A phenylalanine on a loop of NAD kinase marks this binding site, with side chains from two helices of a 78-residue minibinder gathered around it. Every structure and every effect on binding below is computed, not measured, and reflects how a structure prediction model judges the interface.

Target: MNNHFKCIGIVGHPRHPTALTTHEMLYRWLCTKGYEVIVEQQIAHELQLKNVKTGTLAEIGQLADLAVVVGGDGNMLGAARTLARYDIKVIGINRGNLGFLTDLDPDNAQQQLADVLEGHYISEKRFLLEAQVCQQDCQKRISTAINEVVLHPGKVAHMIEFEVYIDEIFAFSQRSDGLIISTPTGSTAYSLSAGGPILTPSLDAITLVPMFPHTLSARPLVINSSSTIRLRFSHRRNDLEISCDSQIALPIQEGEDVLIRRCDYHLNLIHPKDYSYFNTLSTKLGWSKKLF

Starting binder: DEDLKELKELYKSSEDPEERELIKILIELFESGDADLRLILRANRLIERFRRNGKIYIARLYYYFLFRMIRSVKSNDQ

Predicted structure:
């Protein structure tokens, strides 16, 4: 177990502009405990913190041993896509409602984090998807996703046609409103709304979930996460895009393909030692607790 | 919020009990600002039932409300 946390990053949007925030409490507390603390510079500005070390999200990724992301799962997605490129552990504090990626309670965050800093934590790696939009001899446009890559029309929703290749072998053609390509982490996000299965985070799997497919026979497809997915389109002009985690959009020009694969790096997500994914899942789904 | 206003108008004009149930679920999701998985799964079940019963335009309409809700929901994840 690694107990050598020395530099802590604090990231994520403040909870309240006019009240003591989790950010300010954690900053002051960590400093009194002897940690070097770096606050994301935009947040330090918003909180009007004086005499604090600040940095960009990338600088925190390079310098800190742990990033504490304050905010819900959406804030975690934004920060974690950048931070996953670095050798840094990431932990999330929610806004009072349990998240899938943010399981520290703000009312108890100081005590829970104290235990984590003493080495009492669970570590897991969550893989990301890389999406590339390219044509032969064209410079690639690349983005990443923790939850999902979504193929969709860029304008008002309409049916689109595309071909799916898995490991460069033709798999199927589809007519639908789009396609969701999801990690297990993303299986409880957009994929779920389209009827995709819930996958536990440790599975080495990717789901392909059609968005409102034209036929009733279309089903989600689950493949090995080591596979590469290629999406091909007719040479007719289409206003198509891919979206990564609903935060980044890459337009698809005529003659371009989309290539999706597992990233070479992982989000190093940590939790308090009493963490249970299934407790989080059952709580958020309203499933029954133990009967015995 | 234009989506929530539209959902409320659709509720007033709908006479189908299953459609009314689906609209109520969507309204609750938009008003709470929380991507409640229980409600999402119930909504999906109803949407799929409409699709299987040939009510394609209704199924598609509410499918896009659900997607927009997830995309723009004011949850504590934001």
């Amino acid at each position: 177990m690694n107990n050598h946390f020395k530099c802590i990053g604090i990231v994520g949007h403040p909870r309240h502009p006019t009240a003591l925030t989790t950010h300010e409490m954690l900053y002051r507390w960590l400093c009194t405990k002897g940690y070097e603390v770096i606050v994301e510079q935009q947040i330090a500005h918003e909180l009007q913190l004086k005499n604090v070390k600040t940095g960009t999200l990338a600088e925190i990724g390079q310098l800190a041993d742990l990033a504490v992301v304050v905010g819900g799962d959406g804030n975690m997605l934004g920060a974690a896509r950048t931070l996953a490129r670095y050798d840094i552990k990431v932990i999330g504090i929610n806004r009072g409602n349990l998240g899938f990626l943010t399981d520290l309670d703000p009312d108890n965050a100081q005590q829970q984090l104290a235990d984590v800093l003493e080495g009492h934590y669970i570590s897991e790696k969550r893989f990301l998807l890389e999406a590339q939009v390219c044509q032969q001899d064209c410079q690639k446009r690349i983005s990443t996703a923790i939850n999902e890559v979504v193929l969709h029309p860029g304008k008002v929703a309409h049916m689109i046609e595309f071909e799916v290749y898995i490991d460069e072998i033709f798999a199927f053609s589809q007519r639908s409103d789009g396609l969701i390509i999801s990690t297990p982490t993303g299986s409880t996000a957009y994929s779920l709304s389209a009827g995709g299965p819930i996958l536990t985070p440790s599975l080495d799997a990717i789901t392909l979930v059609p968005m409102f497919p034209h036929t009733l026979s279309a089903r989600p497809l689950v493949i090995n996460s080591s596979s590469t997915i290629r999406l091909r389109f007719s040479h007719r002009r289409n206003d198509l895009e891919i979206s990564c985690d609903s935060q980044i959009a890459l337009p698809i020009q005529e003659g371009e393909d989309v290539l999706i694969r597992r990233c070479d790096y992982h989000l190093n997500l940590i939790h308090p030692k009493d963490y249970s994914y299934f407790n989080t899942l059952s709580t958020k789904l309203g499933w029954s607790k133990k009967l015995f | 919020d234009e989506d929530l206003k539209e959902l409320k108008e659709l509720y007033k004009s709908s006479e189908d009990p299953e459609e009314r149930e689906l609209i109520k679920i969507l309204i609750e999701l938009f008003e709470s600002g929380d991507a409640d998985l229980r409600l999402i799964l119930r909504a999906n079940r109803l949407i799929e039932r409409f699709r299987r019963n040939g009510k394609i335009y209704i199924a598609r309409l509410y499918y896009y409300f659900l997607f927009r809700m997830i995309r723009s929901v004011k949850s504590n994840d934001q």

That phenylalanine is target F212, and its binder neighbours are R51 from helix 3 and I56, A59, R60 and Y63 from helix 4. Helix 3 also runs past target L192, S193 and L285, while helix 4 meets target D177, Y190 and M211.

## Mutant 1: D1N/K74R

Binder D1 is at the N-terminus and K74 is late in helix 4. Neither keeps a consistent contact with the target.

Predicted affinity increases, and this mutant becomes the running best. N1 stays uninvolved, but R74 lies against target L77, forms a salt bridge with E148, and hydrogen-bonds to S246 and the D245 backbone. Binder D77 gains a hydrogen bond to the backbone of target G74, while binder N44 loses one to target S193. The arginine, whose guanidinium can serve several acceptors at once, is the likely cause, though it is not tested alone.

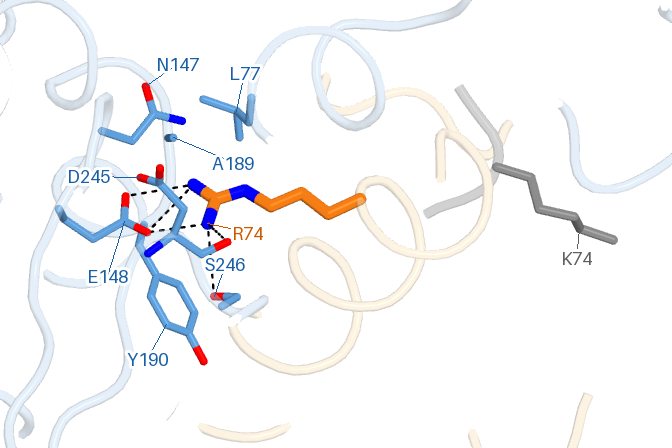
K74R near target L77, E148, D245 and S246, with the old binder overlaid on the new pose (old side chain gray, new orange, target residues blue). The close-ups each come from a single predicted structure, whose polar contacts are dashed; the discussion ignores those that don't recur across predictions.

## Mutant 2: N44R/Y64W

In helix 3, N44 now only grazes target residues L192 to G195. In helix 4, Y64 touches target A157 and hydrogen-bonds to D177.

The pair increases predicted affinity and is carried forward. R44 rests on target S193 and G195. W64 keeps the tyrosine's contacts and adds target P153 and M211, while binder Q78 leaves target Q247. An indole plausibly covers more nonpolar surface while still donating a hydrogen bond, but either substitution could be responsible.

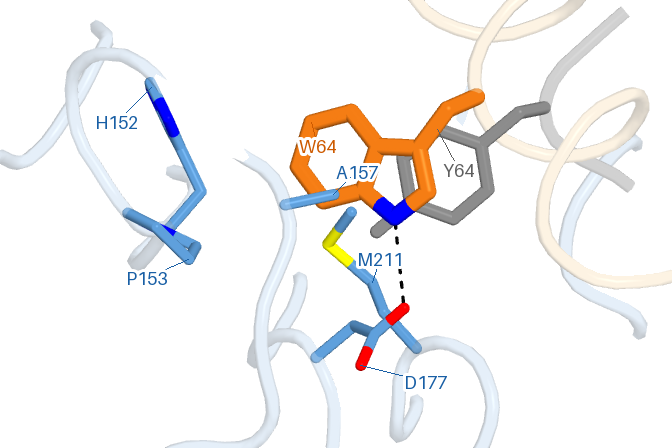
Y64W among target P153, A157, D177 and M211.

## Mutant 3: R51W

R51, in helix 3, lies along target F212 and L216 and hydrogen-bonds to the backbone of P213.

Predicted affinity decreases, so mutant 2 remains the running best. W51 touches target F212, T215 and L216 but makes no backbone hydrogen bond. Aromatic bulk seems a poor exchange for a flexible donor that can reach this loop's carbonyls.

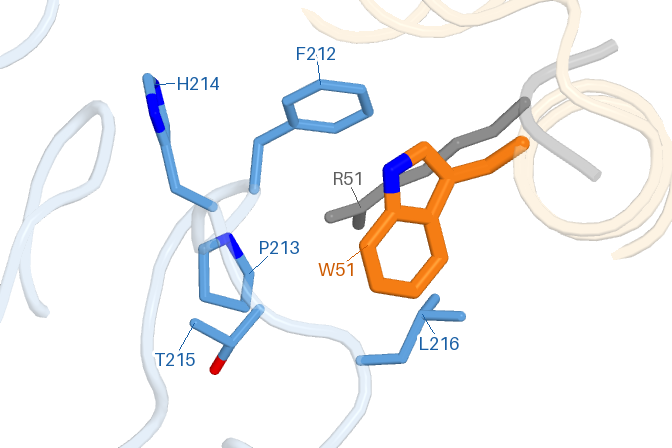
R51W beside the target loop from F212 to L216.

## Mutant 4: R44I

Binder R44 sits against target S193 and G195.

With isoleucine there, predicted affinity decreases, and the substitution is dropped. I44 reaches only S193, and binder L37 loses target L192. A branched hydrocarbon probably suits this patch of serine and exposed backbone less well than a polar side chain does.

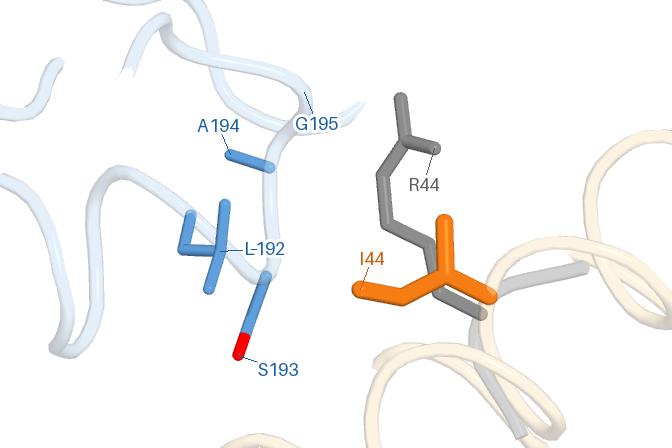
R44I facing target L192, S193, A194 and G195.

## Mutant 5: L37H/R51F/R74T

L37, early in helix 3, nestles among target F100, L192, K284 and L285. Binder R51 holds the F212 loop, and binder R74 engages target L77, E148, D245 and S246.

The decrease in predicted affinity is large, and the running best stands. The model cannot place this mutant reliably, so its contacts are unknown. Disturbing a nonpolar patch and two polar anchors together may be too much, but their shares cannot be separated.

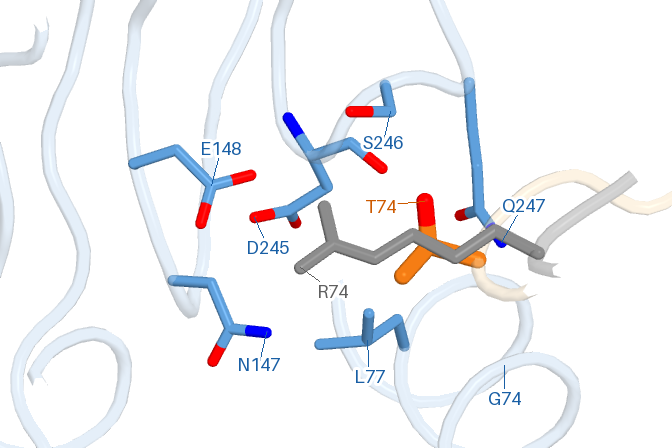
R74T overlaid on the earlier design's pose, near target L77, E148, D245 and S246.

## Mutant 6: R38F

R38, in helix 3, contacts target L285 and G286.

This substitution decreases predicted affinity and is not kept. F38 only brushes target K284 and L285. The rigid ring may be unable to follow the surface as the flexible arginine does.

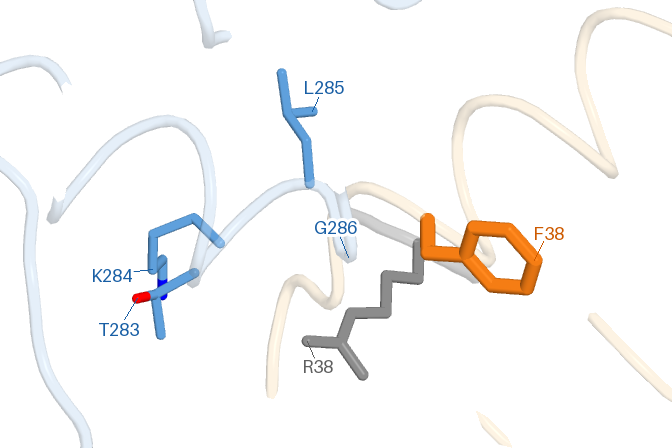
R38F next to target K284, L285 and G286.

## Mutant 7: L37W/L41Y

These leucines lie one turn apart in helix 3. Both touch target L192, and L37 also meets target F100, K284 and L285.

Predicted affinity decreases sharply, leaving mutant 2 in place. W37 trades L192 for target T188 and A189, Y41 finds no lasting partner, and binder R74 sits less closely against target S246. Both aromatics may be too large to fit around L192, though neither is tested alone.

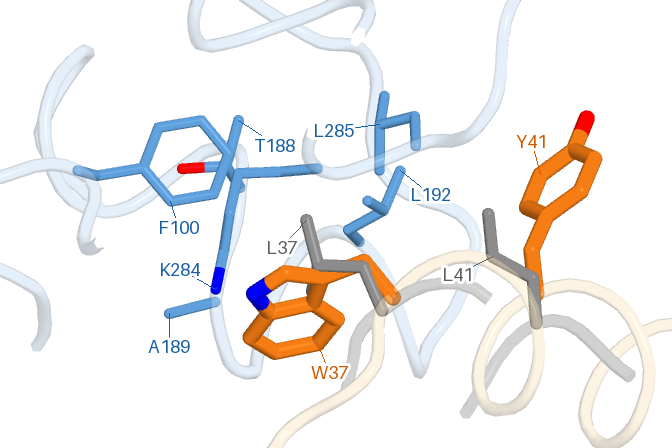
L37W/L41Y with target F100, T188, A189, L192, K284 and L285.

## Mutant 8: R44N/Y63F/R71K

Binder R44 rests on target S193 and G195. In helix 4, Y63 lies against target A194, M211 and F212, and R71 touches target S246.

Together the three increase predicted affinity, giving a new running best. The restored N44 hydrogen-bonds to the S193 backbone. F63 keeps the tyrosine's partners, and K71 keeps S246 while its backbone bonds to target Y190. Binder F67 gains target V150, and binder R74 loosens against S246 but retains its hydrogen bond. Shedding a hydroxyl may suit the nonpolar surroundings of position 63, although no single substitution can be credited.

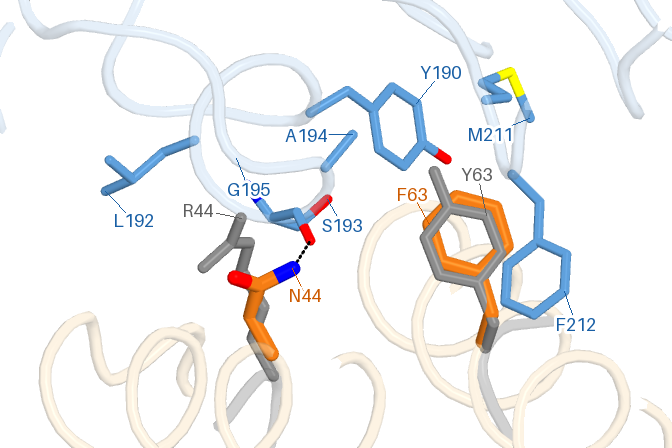
Y63F and R44N with target S193, A194, M211 and F212.

## Mutant 9: R51K/R74N

Binder R51 now touches target F212, P213 and L216 and bonds to the P213 and T215 backbones. Binder R74 pairs with target E148 and bonds to D245 and S246.

A large decrease in predicted affinity follows, and mutant 8 stays the running best. K51 retains only F212. N74 touches S246 and makes a backbone hydrogen bond to target Q247, but the salt bridge is gone, as is the bond from binder N44 to target S193. Each site appears to need arginine's combination of reach and multiple donors, though the two losses are confounded.

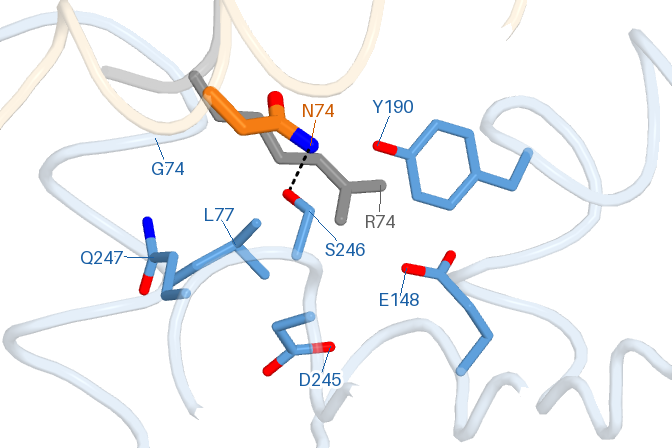
R74N near target E148, D245, S246 and Q247.

## Mutant 10: R51W/I70V

Binder R51 grips the backbone of the target's F212 loop, and I70, in helix 4, leans on target Y190.

Predicted affinity decreases steeply, and neither substitution is kept. W51 touches target F212 and P213 without hydrogen bonds, while V70 still reaches Y190. Binder L37 and W64 lose target L192 and P153 respectively, and binder N44 loses its bond to S193. The missing loop bonds probably matter, as in mutant 3. The larger drop could reflect the smaller valine or the changed background.

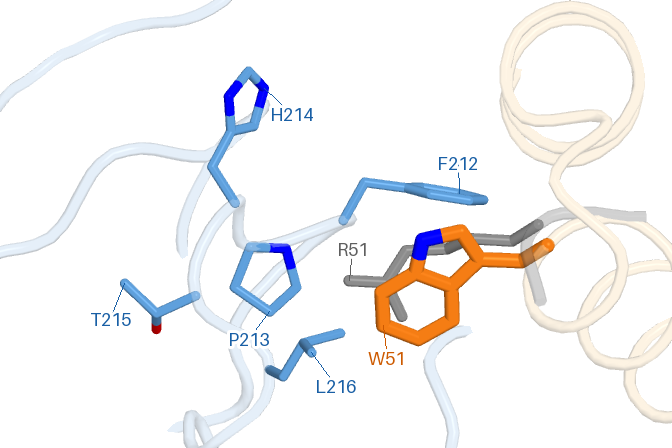
R51W against target F212, P213, T215 and L216.

## Mutant 11: L41Y/A59R

Binder L41 covers target L192, and A59, in helix 4, sits close against target F212.

The result is a large decrease in predicted affinity, so the running best is unchanged. Y41 again has no stable contact. R59 touches F212, but binder R51 loses F212 and P213 and picks up a bond to the backbone of target L216. The long new side chain may crowd R51 aside. However, L41Y also appears in mutant 7 and could explain much of the loss.

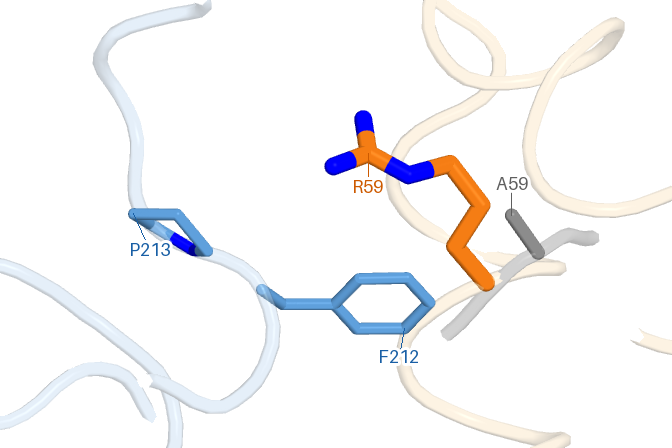
A59R beside target F212 and P213.

## Mutant 12: F67Y

F67, in helix 4, sits among target V150, H152, Y190 and M211, with its backbone bonded to Y190.

Predicted affinity is essentially unchanged, and F67 stays. Y67 keeps only its packing with Y190 and M211, and binder W64 loses target P153. The hydroxyl seems tolerated, although the thinner contacts do not explain the even result.

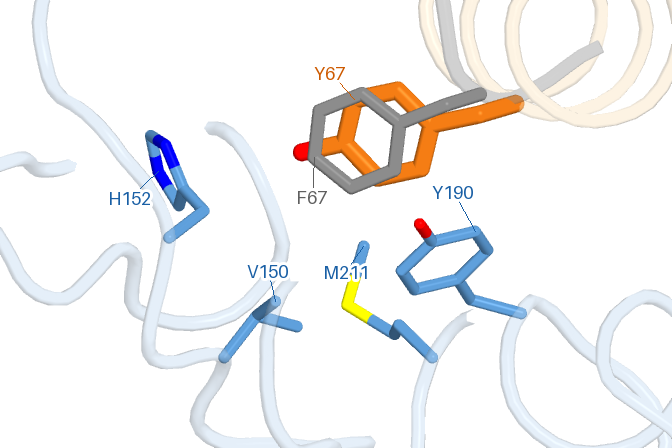
F67Y among target V150, H152, Y190 and M211.

## Mutant 13: L37P

In the running best, binder L37 contacts target F100, T188, L192, K284 and L285.

Proline increases predicted affinity, and this mutant takes over as the running best. P37 keeps just F100, K284 and L285, while binder R74 gains target Y190. The local contacts do not account for the gain. Proline is often accommodated near the start of a helix, and it may steady helix 3 while remaining compact and nonpolar.

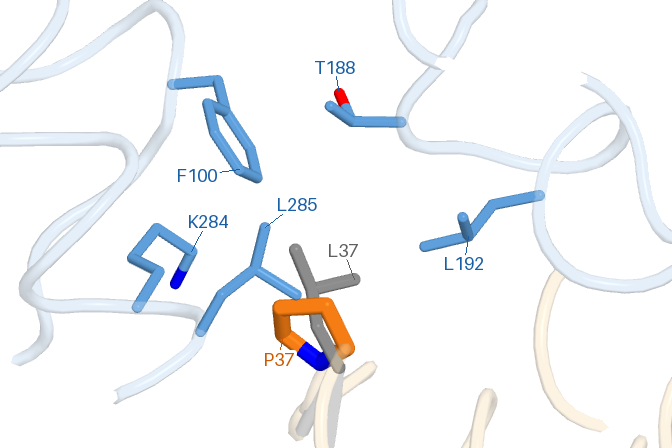
L37P with target F100, T188, L192, K284 and L285.

## Mutant 14: D34E/S75T

D34, in the loop before helix 3, skims target K284. S75, late in helix 4, has only a glancing contact with target R15.

Predicted affinity holds about level, and the pair is not adopted. E34 hydrogen-bonds to target N97, T75 grazes target S246, and binder D77 loses target G72. A new hydrogen bond at the rim, in competition with water, may be worth little.

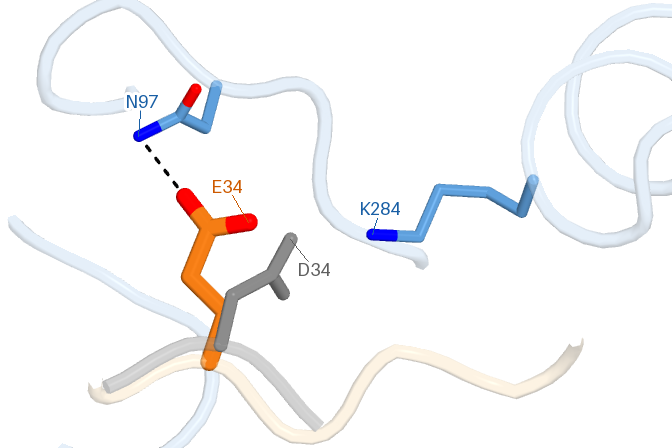
D34E near target N97 and K284.

## Final design

Mutant 13 is the best overall, with predicted affinity far above that of the start and a confidently modelled interface. It carries D1N/L37P/Y63F/Y64W/R71K/K74R, with position 44 back at its original asparagine.

Final binder: NEDLKELKELYKSSEDPEERELIKILIELFESGDADPRLILRANRLIERFRRNGKIYIARLYFWFLFRMIKSVRSNDQ

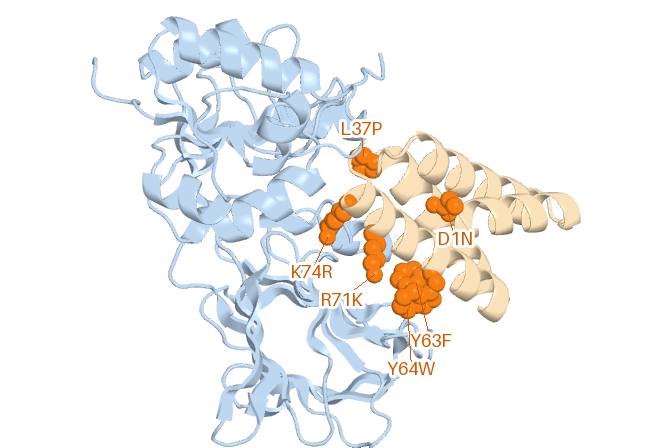
The final complex, with the target pale blue, the binder pale orange and side chains that differ from the start as orange spheres.

## What this target wants

The predictions favor two arginine anchors on the binder: R51 for the backbone of the target's F212 loop, and R74 for target E148, D245 and S246. Between them they favor an aromatic face on helix 4. Binder F63 meets target M211 and F212, binder W64 donates a hydrogen bond to target D177, and either phenylalanine or tyrosine at 67 lies against target Y190. Binder R60 also forms a salt bridge with D177, though it is never varied.

Along helix 3, the modelled preference is for compact nonpolar residues at 37 (proline over leucine) and 41 (leucine), arginine over phenylalanine at 38, and a polar side chain at 44 beside target S193.

The predictions argue against replacing either anchor or putting isoleucine at 44. Bulky aromatics at 37 and 41 and a long side chain at 59 also look unfavorable, although that evidence, like the support for F63, W64 and R74, comes only from combined substitutions.